A binder for this site on the double-stranded RNA-binding motif domain of putative protein A464R, from Paramecium bursaria Chlorella virus 1, faces a mixed chemical problem. Across β-strands and a neighbouring helix, nonpolar side chains lie among charged ones, and covering the former risks cutting the latter off from water.

Target: NYKDRLLKHTRKVELPRPEFVSVFEKGGANPSFIVDVVINGQKISTGTGKSRKDAEQNASKIALHTMGV

Starting antibody Fv: VH: QVQLVQSGAEVKKPGASVKVSCKASGYTFTNYAMNWVRQAPRQGLEWMGMIYGDKGITRYAQKFKDRVTMTRDTSTSTVYMELSSLRSEDTAVYYCARPGGDEDLFALEYWGQGTLVTVSS VL: DIVMTQTPLSLSVTPGQPASISCRSSESFLIDDEFTLLYWYLHKPGQPPQLLIYLASNRASGVPDRFSGSGSGTDFTLKISRVEAEDVGVYYCMQDGRTQNTFGGGTKVEIK

Predicted structure:
Amino acid sequence: NYKDRLLKHTRKVELPRPEFVSVFEKGGANPSFIVDVVINGQKISTGTGKSRKDAEQNASKIALHTMGV
Amino acid sequence: QVQLVQSGAEVKKPGASVKVSCKASGYTFTNYAMNWVRQAPRQGLEWMGMIYGDKGITRYAQKFKDRVTMTRDTSTSTVYMELSSLRSEDTAVYYCARPGGDEDLFALEYWGQGTLVTVSS
Amino acid sequence: DIVMTQTPLSLSVTPGQPASISCRSSESFLIDDEFTLLYWYLHKPGQPPQLLIYLASNRASGVPDRFSGSGSGTDFTLKISRVEAEDVGVYYCMQDGRTQNTFGGGTKVEIK
């Protein structure tokens, strides 16, 4: 679970808790979610998906990659 | 139909604060972030910051972080931008703007009509 | 923070002729993004800014096909194949960055 890994990593390296926040959400027949991971007022990554959960997982995956983890 | 309707023009003295509102309609308010952009006379567009609708988390441009506060009221679908310690160079048109969606990803597609704030002694 | 530099500052174009506007960022690429988060807006006095191009090269809905965007890395270009009277205004590039969003300084396009 990429979200759990991100939360564990940020605690390990003493970064503030990441916030998962919606840039955009659309439900219905063609659902779409865009989520930013924000730490200390800075956008670390953005993820997209067909559910909030998928978008958060993708944003977490990108954040981990950016951090070299 | 997405609409962003801003509060009216304001005249302020240096040192005062201004609070501009942006009332949203035509979409689920908490599903979208809201941005603030300004333009001073004879100057370019300047991003001031944004507020995420779902949790109210804010991101502020470094230039404004000590003077700007963005808030939202989900019951009225309204975002507020407050700028304190006003100076003459804060005279500008202030816009709220919302992202478009998955097609144009993060693009500021919908804009309010603008609010002129004049700071003069 | 990223600085976006636009050239030229102004353009005076004979109607029907092409125009080209350059936008250069101070840093090479937003790290690990699969998207080039570069946007172009047109701002006419008395109106809100209008989105023209998103993700460097995609036209926004309703934007004529005479507008095209290109570029990658730090160098981006907006081209207007045939400038019309309605195209007059100030064009801005913008990037969506980790710390903040940043507009370029603008390029004023006029008809001569």

Nothing here has been assayed; all structures and effects on binding are computed. Binder residues are marked HC (heavy chain) or LC (light chain), and unmarked residues belong to the target. Numbering is sequential along each chain. The baseline is the best design so far.

## Variant 1

HC R59 rests against target V38 and K43, while LC G97 grazes K43. What is the predicted net effect on binding of HC R59K/LC G97D?

Result: A large net loss. No reliable bound structure emerges, so contacts cannot show which replacement is responsible.

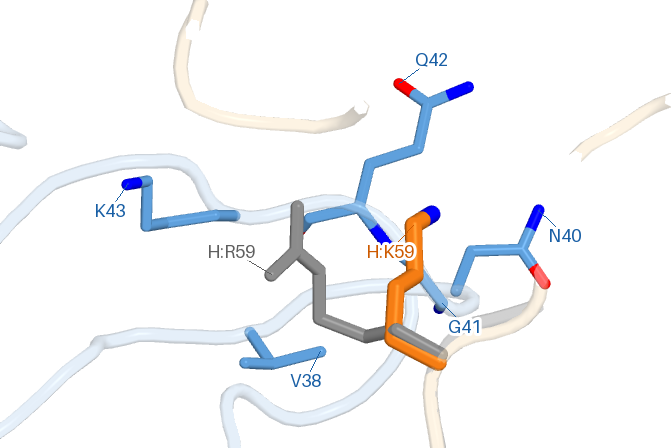
HC R59K overlaid on the baseline pose, with the old side chain gray, the new one orange, and target V38, G41 and K43 blue. Throughout, dashed lines are the polar contacts of just the one model drawn; the text goes by what most predictions agree on, which may be fewer bonds.

## Variant 2

LC G97 has no side chain and only brushes K43. Is LC G97D alone expected to gain or lose affinity compared with the baseline?

Result: It loses predicted affinity, and its pose is uncertain. Aspartate may fit poorly in this loop, next to acidic LC D96. The steeper loss in variant 1 suggests that HC R59K adds its own cost.

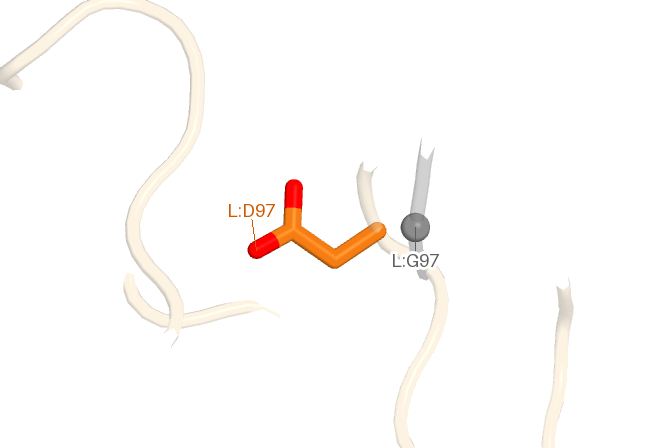
LC G97D, with no target residue near enough to draw.

## Variant 3

HC K55 forms a salt bridge with E19, hydrogen-bonds to the F20 backbone, touches V21 and lies near like-charged R52. HC D102 contacts F24. Is HC K55F/D102E modelled as a tighter or looser binder than the baseline?

Result: Much looser in the prediction, with no dependable pose. Phenylalanine cannot reproduce lysine's polar interactions, a plausible cause, although the longer glutamate may contribute.

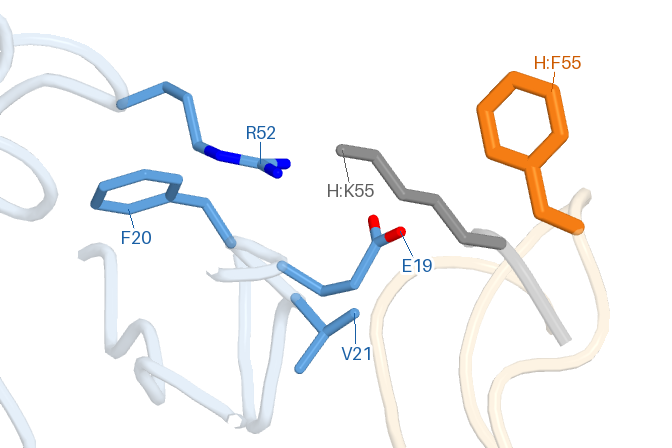
HC K55F overlaid on the baseline pose beside target E19, F20, V21 and R52.

## Variant 4

LC D32 just reaches I62 on the target helix. What net effect on binding is expected from LC D32F?

Result: A predicted net gain, making this the baseline. Phenylalanine settles against I62, probably because a nonpolar ring suits isoleucine better than a carboxylate does.

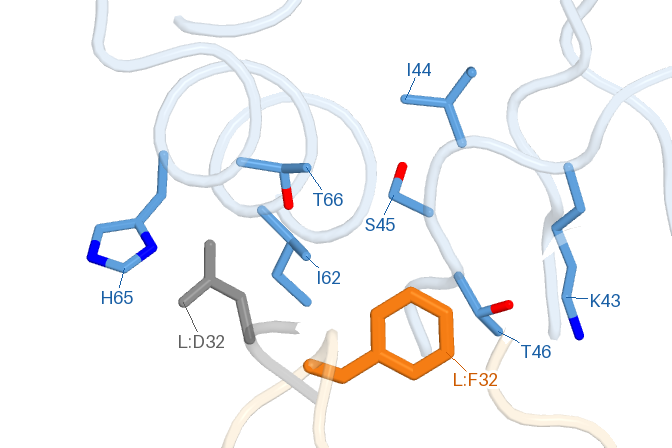
LC D32F with target I44, I62, H65 and T66.

## Variant 5

HC N31 touches E25 and hydrogen-bonds to its backbone, while LC F32 leans on I62. Does HC N31D/LC F32D gain or lose predicted affinity?

Result: It loses heavily, and its contacts cannot be assigned reliably. The LC replacement undoes the preceding gain, and HC D31 may add repulsion from E25.

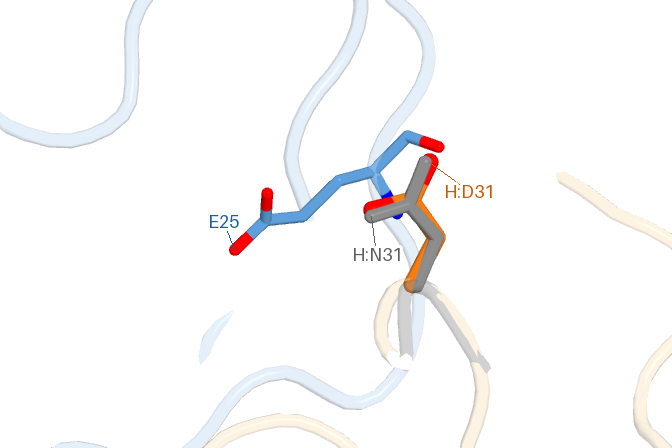
HC N31D beside target E25.

## Variant 6

HC K55 engages E19, F20 and V21 near R52, while HC D102 skims F24, K26, S32 and I34. Is HC K55N/D102K predicted to bind more tightly or more loosely?

Result: Far more loosely, without a trustworthy pose. Asparagine cannot form the E19 salt bridge, and the new lysine may be repelled by K26. Either could explain the loss.

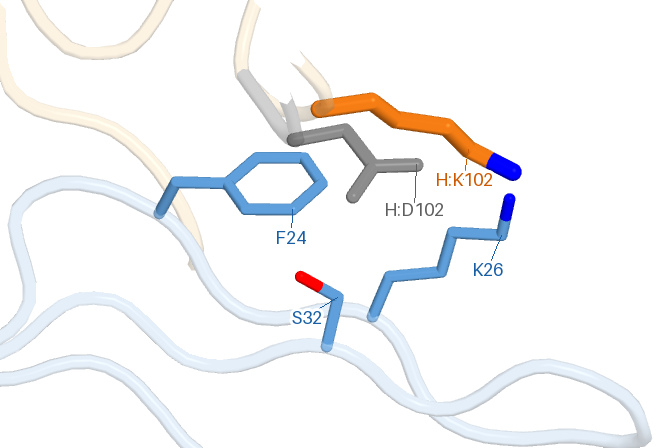
HC D102K overlaid on the baseline pose near target F24, K26 and S32.

## Variant 7

HC F106 lies against V23, I34 and T46. What is the computed net effect on binding of HC F106H?

Result: A net gain, and the replacement is carried forward. Histidine keeps the V23 and T46 contacts, gives up I34 and hydrogen-bonds to D36. Elsewhere, HC D102 closes onto F24, and HC R59 no longer lies near the charge of K43. A polar ring seems to suit this boundary between nonpolar and acidic surface.

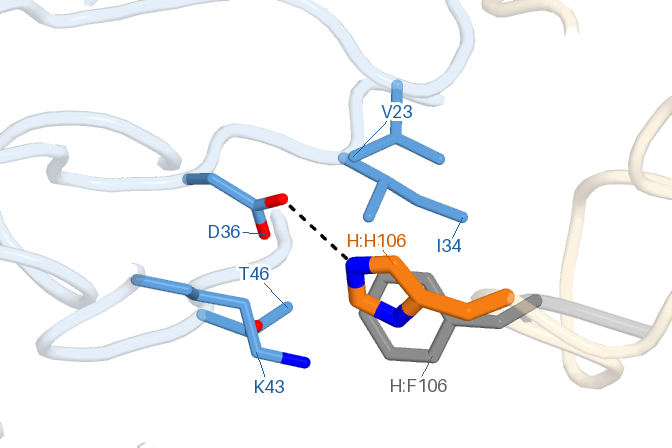
HC F106H among target V23, I34, D36, K43 and T46.

## Variant 8

LC D96 holds K43 through a salt bridge and a backbone hydrogen bond. Is LC D96Y expected to gain or lose affinity?

Result: Predicted affinity falls sharply, and the bound arrangement is unresolved. Tyrosine removes the charge that pairs with K43 and adds bulk, either of which could disrupt this region.

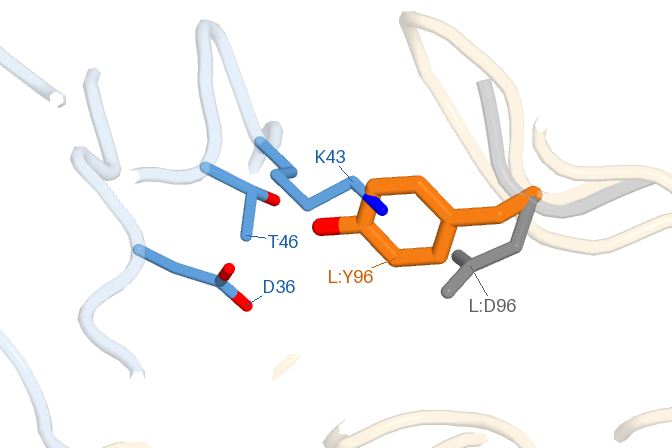
LC D96Y overlaid on the baseline pose near target D36, K43 and T46.

## Variant 9

LC F32 now contacts I62 and H65, and LC R98 rests on T66. Is LC F32D/R98L modelled as a tighter or looser binder?

Result: Looser, by prediction. Aspartate touches and hydrogen-bonds to H65 but loses I62, while leucine only grazes K43, I44 and T66. Losing the ring probably matters, given variant 4, but leucine's share is unknown.

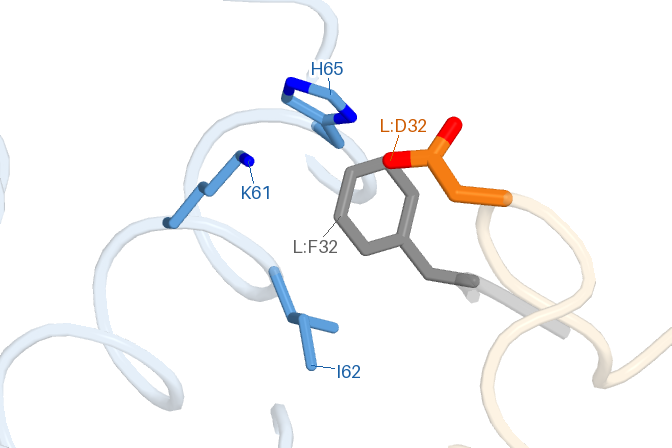
LC F32D beside target K61, I62 and H65.

## Variant 10

HC R59 sits against V38 and K43. What net effect on binding is predicted for HC R59Y?

Result: A large net loss. Tyrosine contacts Q42 and K43 but leaves V38, and HC Y52 loses contact with S22. Since lysine also appears costly here, arginine's reach and shape may matter more than charge alone.

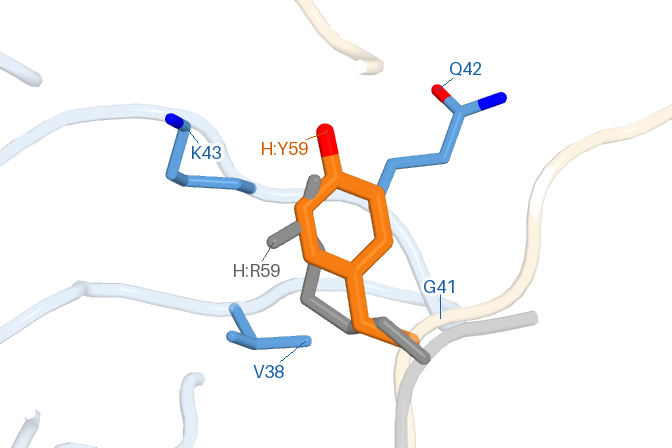
HC R59Y with target V38, G41, Q42 and K43.

## Variant 11

HC Y52 spans V21, S22, V23, D36 and V38, hydrogen-bonding to D36. Does HC Y52Q gain or lose computed affinity?

Result: It loses a great deal, and no convincing pose remains. Glutamine can form hydrogen bonds but probably cannot cover the valines as a larger nonpolar surface does.

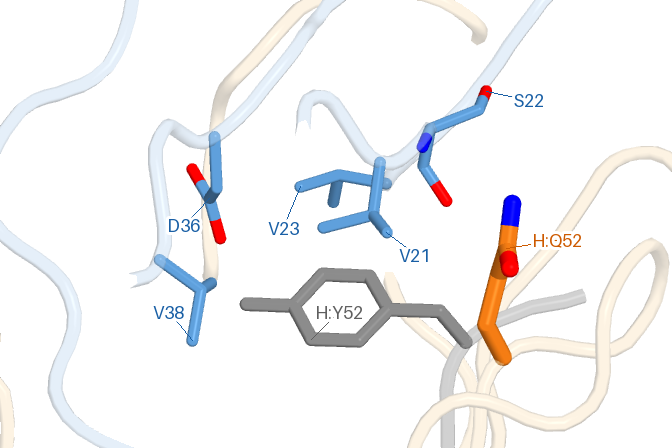
HC Y52Q overlaid on the baseline pose among target V21, S22, V23, D36 and V38.

## Variant 12

LC F35 contacts T48, and LC R98 contacts T66. Is LC F35Y/R98Y expected to bind more tightly or more loosely than the baseline?

Result: More loosely in the model. LC Y35 scarcely reaches T48. LC Y98 meets I44 and forms a backbone hydrogen bond with K43, while LC D96 loses its own. The new contacts apparently fail to repay those lost, though neither replacement is tested alone.

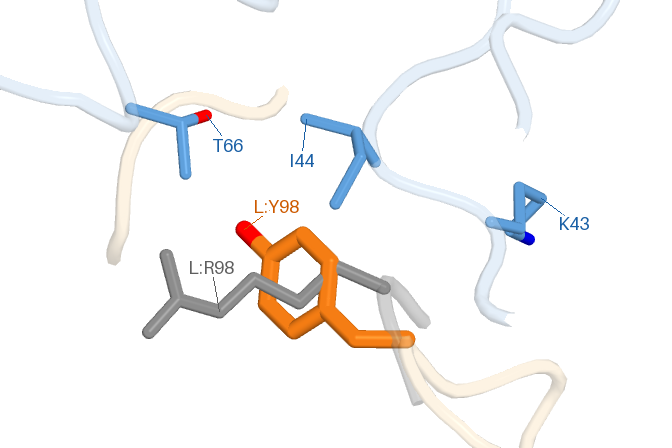
LC R98Y near target K43, I44 and T66.

## Variant 13

HC I57 touches E19 and V21, and HC P99 touches V23. What is the predicted net effect on binding of HC I57V/P99I?

Result: A net gain, so both replacements join the baseline. Valine keeps the same partners, while isoleucine reaches F24 as well as V23. HC A33 gains packing against V23 and HC H106 hydrogen-bonds to K43, although HC K55 lets go of F20 and V21. Better nonpolar coverage may explain the gain, but the credit belongs to the pair.

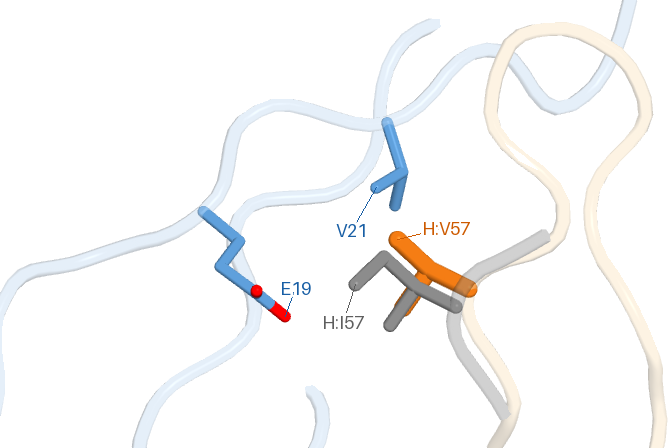
HC I57V beside target E19 and V21.

## Variant 14

HC Y52 still covers V21, S22, V23 and V38 and bonds to D36, while HC G53 brushes S22. Is HC Y52M/G53P expected to gain or lose affinity?

Result: Neither; predicted affinity is roughly conserved, and the baseline stays. Methionine contacts S22, V23 and E25, and proline has no lasting target contact. HC D54 leaves S22 and approaches like-charged E25, while HC I99 loses F24. These contacts do not explain why the pair is tolerated.

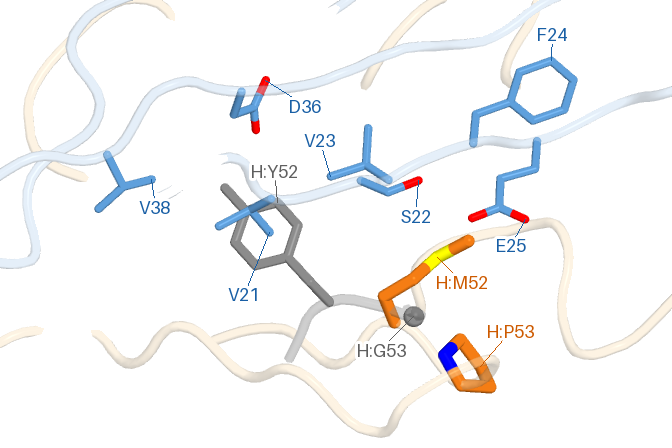
HC Y52M/G53P with target V21, S22, V23, E25, D36 and V38.

## Variant 15

HC A33 touches V23 and pairs with its backbone, while HC G101 skims F24 and I34. Is HC A33T/G101A modelled as a tighter or looser binder?

Result: Much looser, by prediction. Threonine still touches V23 but loses the backbone hydrogen bond. Alanine meets F24 as HC I99 leaves it. HC H106 loses its bond to K43, and HC R59 nears that residue's charge, though HC K55 regains F20. Added bulk at either position may shift the loops.

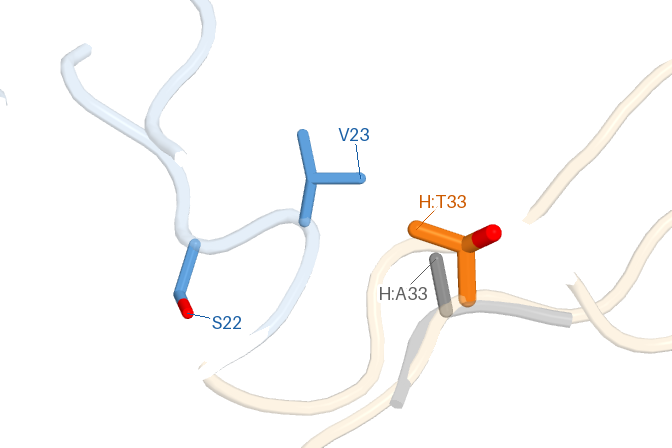
HC A33T beside target S22 and V23.

## What this target wants

The best design is variant 13, which carries HC I57V/P99I/F106H and LC D32F and is predicted to bind far better than the start.

Final sequence: VH: QVQLVQSGAEVKKPGASVKVSCKASGYTFTNYAMNWVRQAPRQGLEWMGMIYGDKGVTRYAQKFKDRVTMTRDTSTSTVYMELSSLRSEDTAVYYCARIGGDEDLHALEYWGQGTLVTVSS VL: DIVMTQTPLSLSVTPGQPASISCRSSESFLIFDEFTLLYWYLHKPGQPPQLLIYLASNRASGVPDRFSGSGSGTDFTLKISRVEAEDVGVYYCMQDGRTQNTFGGGTKVEIK

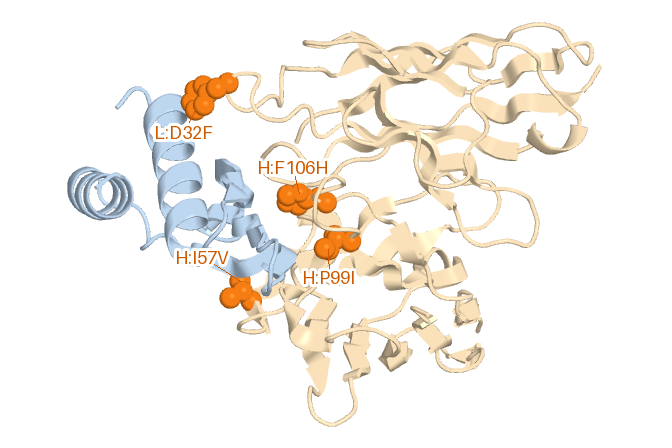
The final complex, with the target pale blue, the binder pale orange and the side chains that differ from the start as orange spheres.

Along the strands, the predictions favor backbone pairing from HC N31 and HC A33 to E25 and V23, backed by nonpolar cover for V21, V23 and F24. HC Y52, HC V57 and HC I99 supply much of that cover, although methionine is tolerated at HC 52 alongside proline at HC 53. On the helix, an aromatic ring at LC 32 is preferred to aspartate against I62.

Around the charged residues, the predictions favor matched partners: a polar ring at HC 106 for D36 and K43, and an acid at LC 96 for K43. They also favor keeping arginine at HC 59, against V38. HC D54 and HC D102 complete the modelled interface with salt bridges to R52 and K26.

Single replacements argue against glutamine at HC 52, tyrosine at HC 59 or LC 96, and aspartate at LC 97. With less certainty, because the evidence comes from pairs, the predictions also discourage an acid at HC 31, replacing HC K55 or HC D102, tyrosines at LC 35 and LC 98, and extra bulk at HC 33 or HC 101.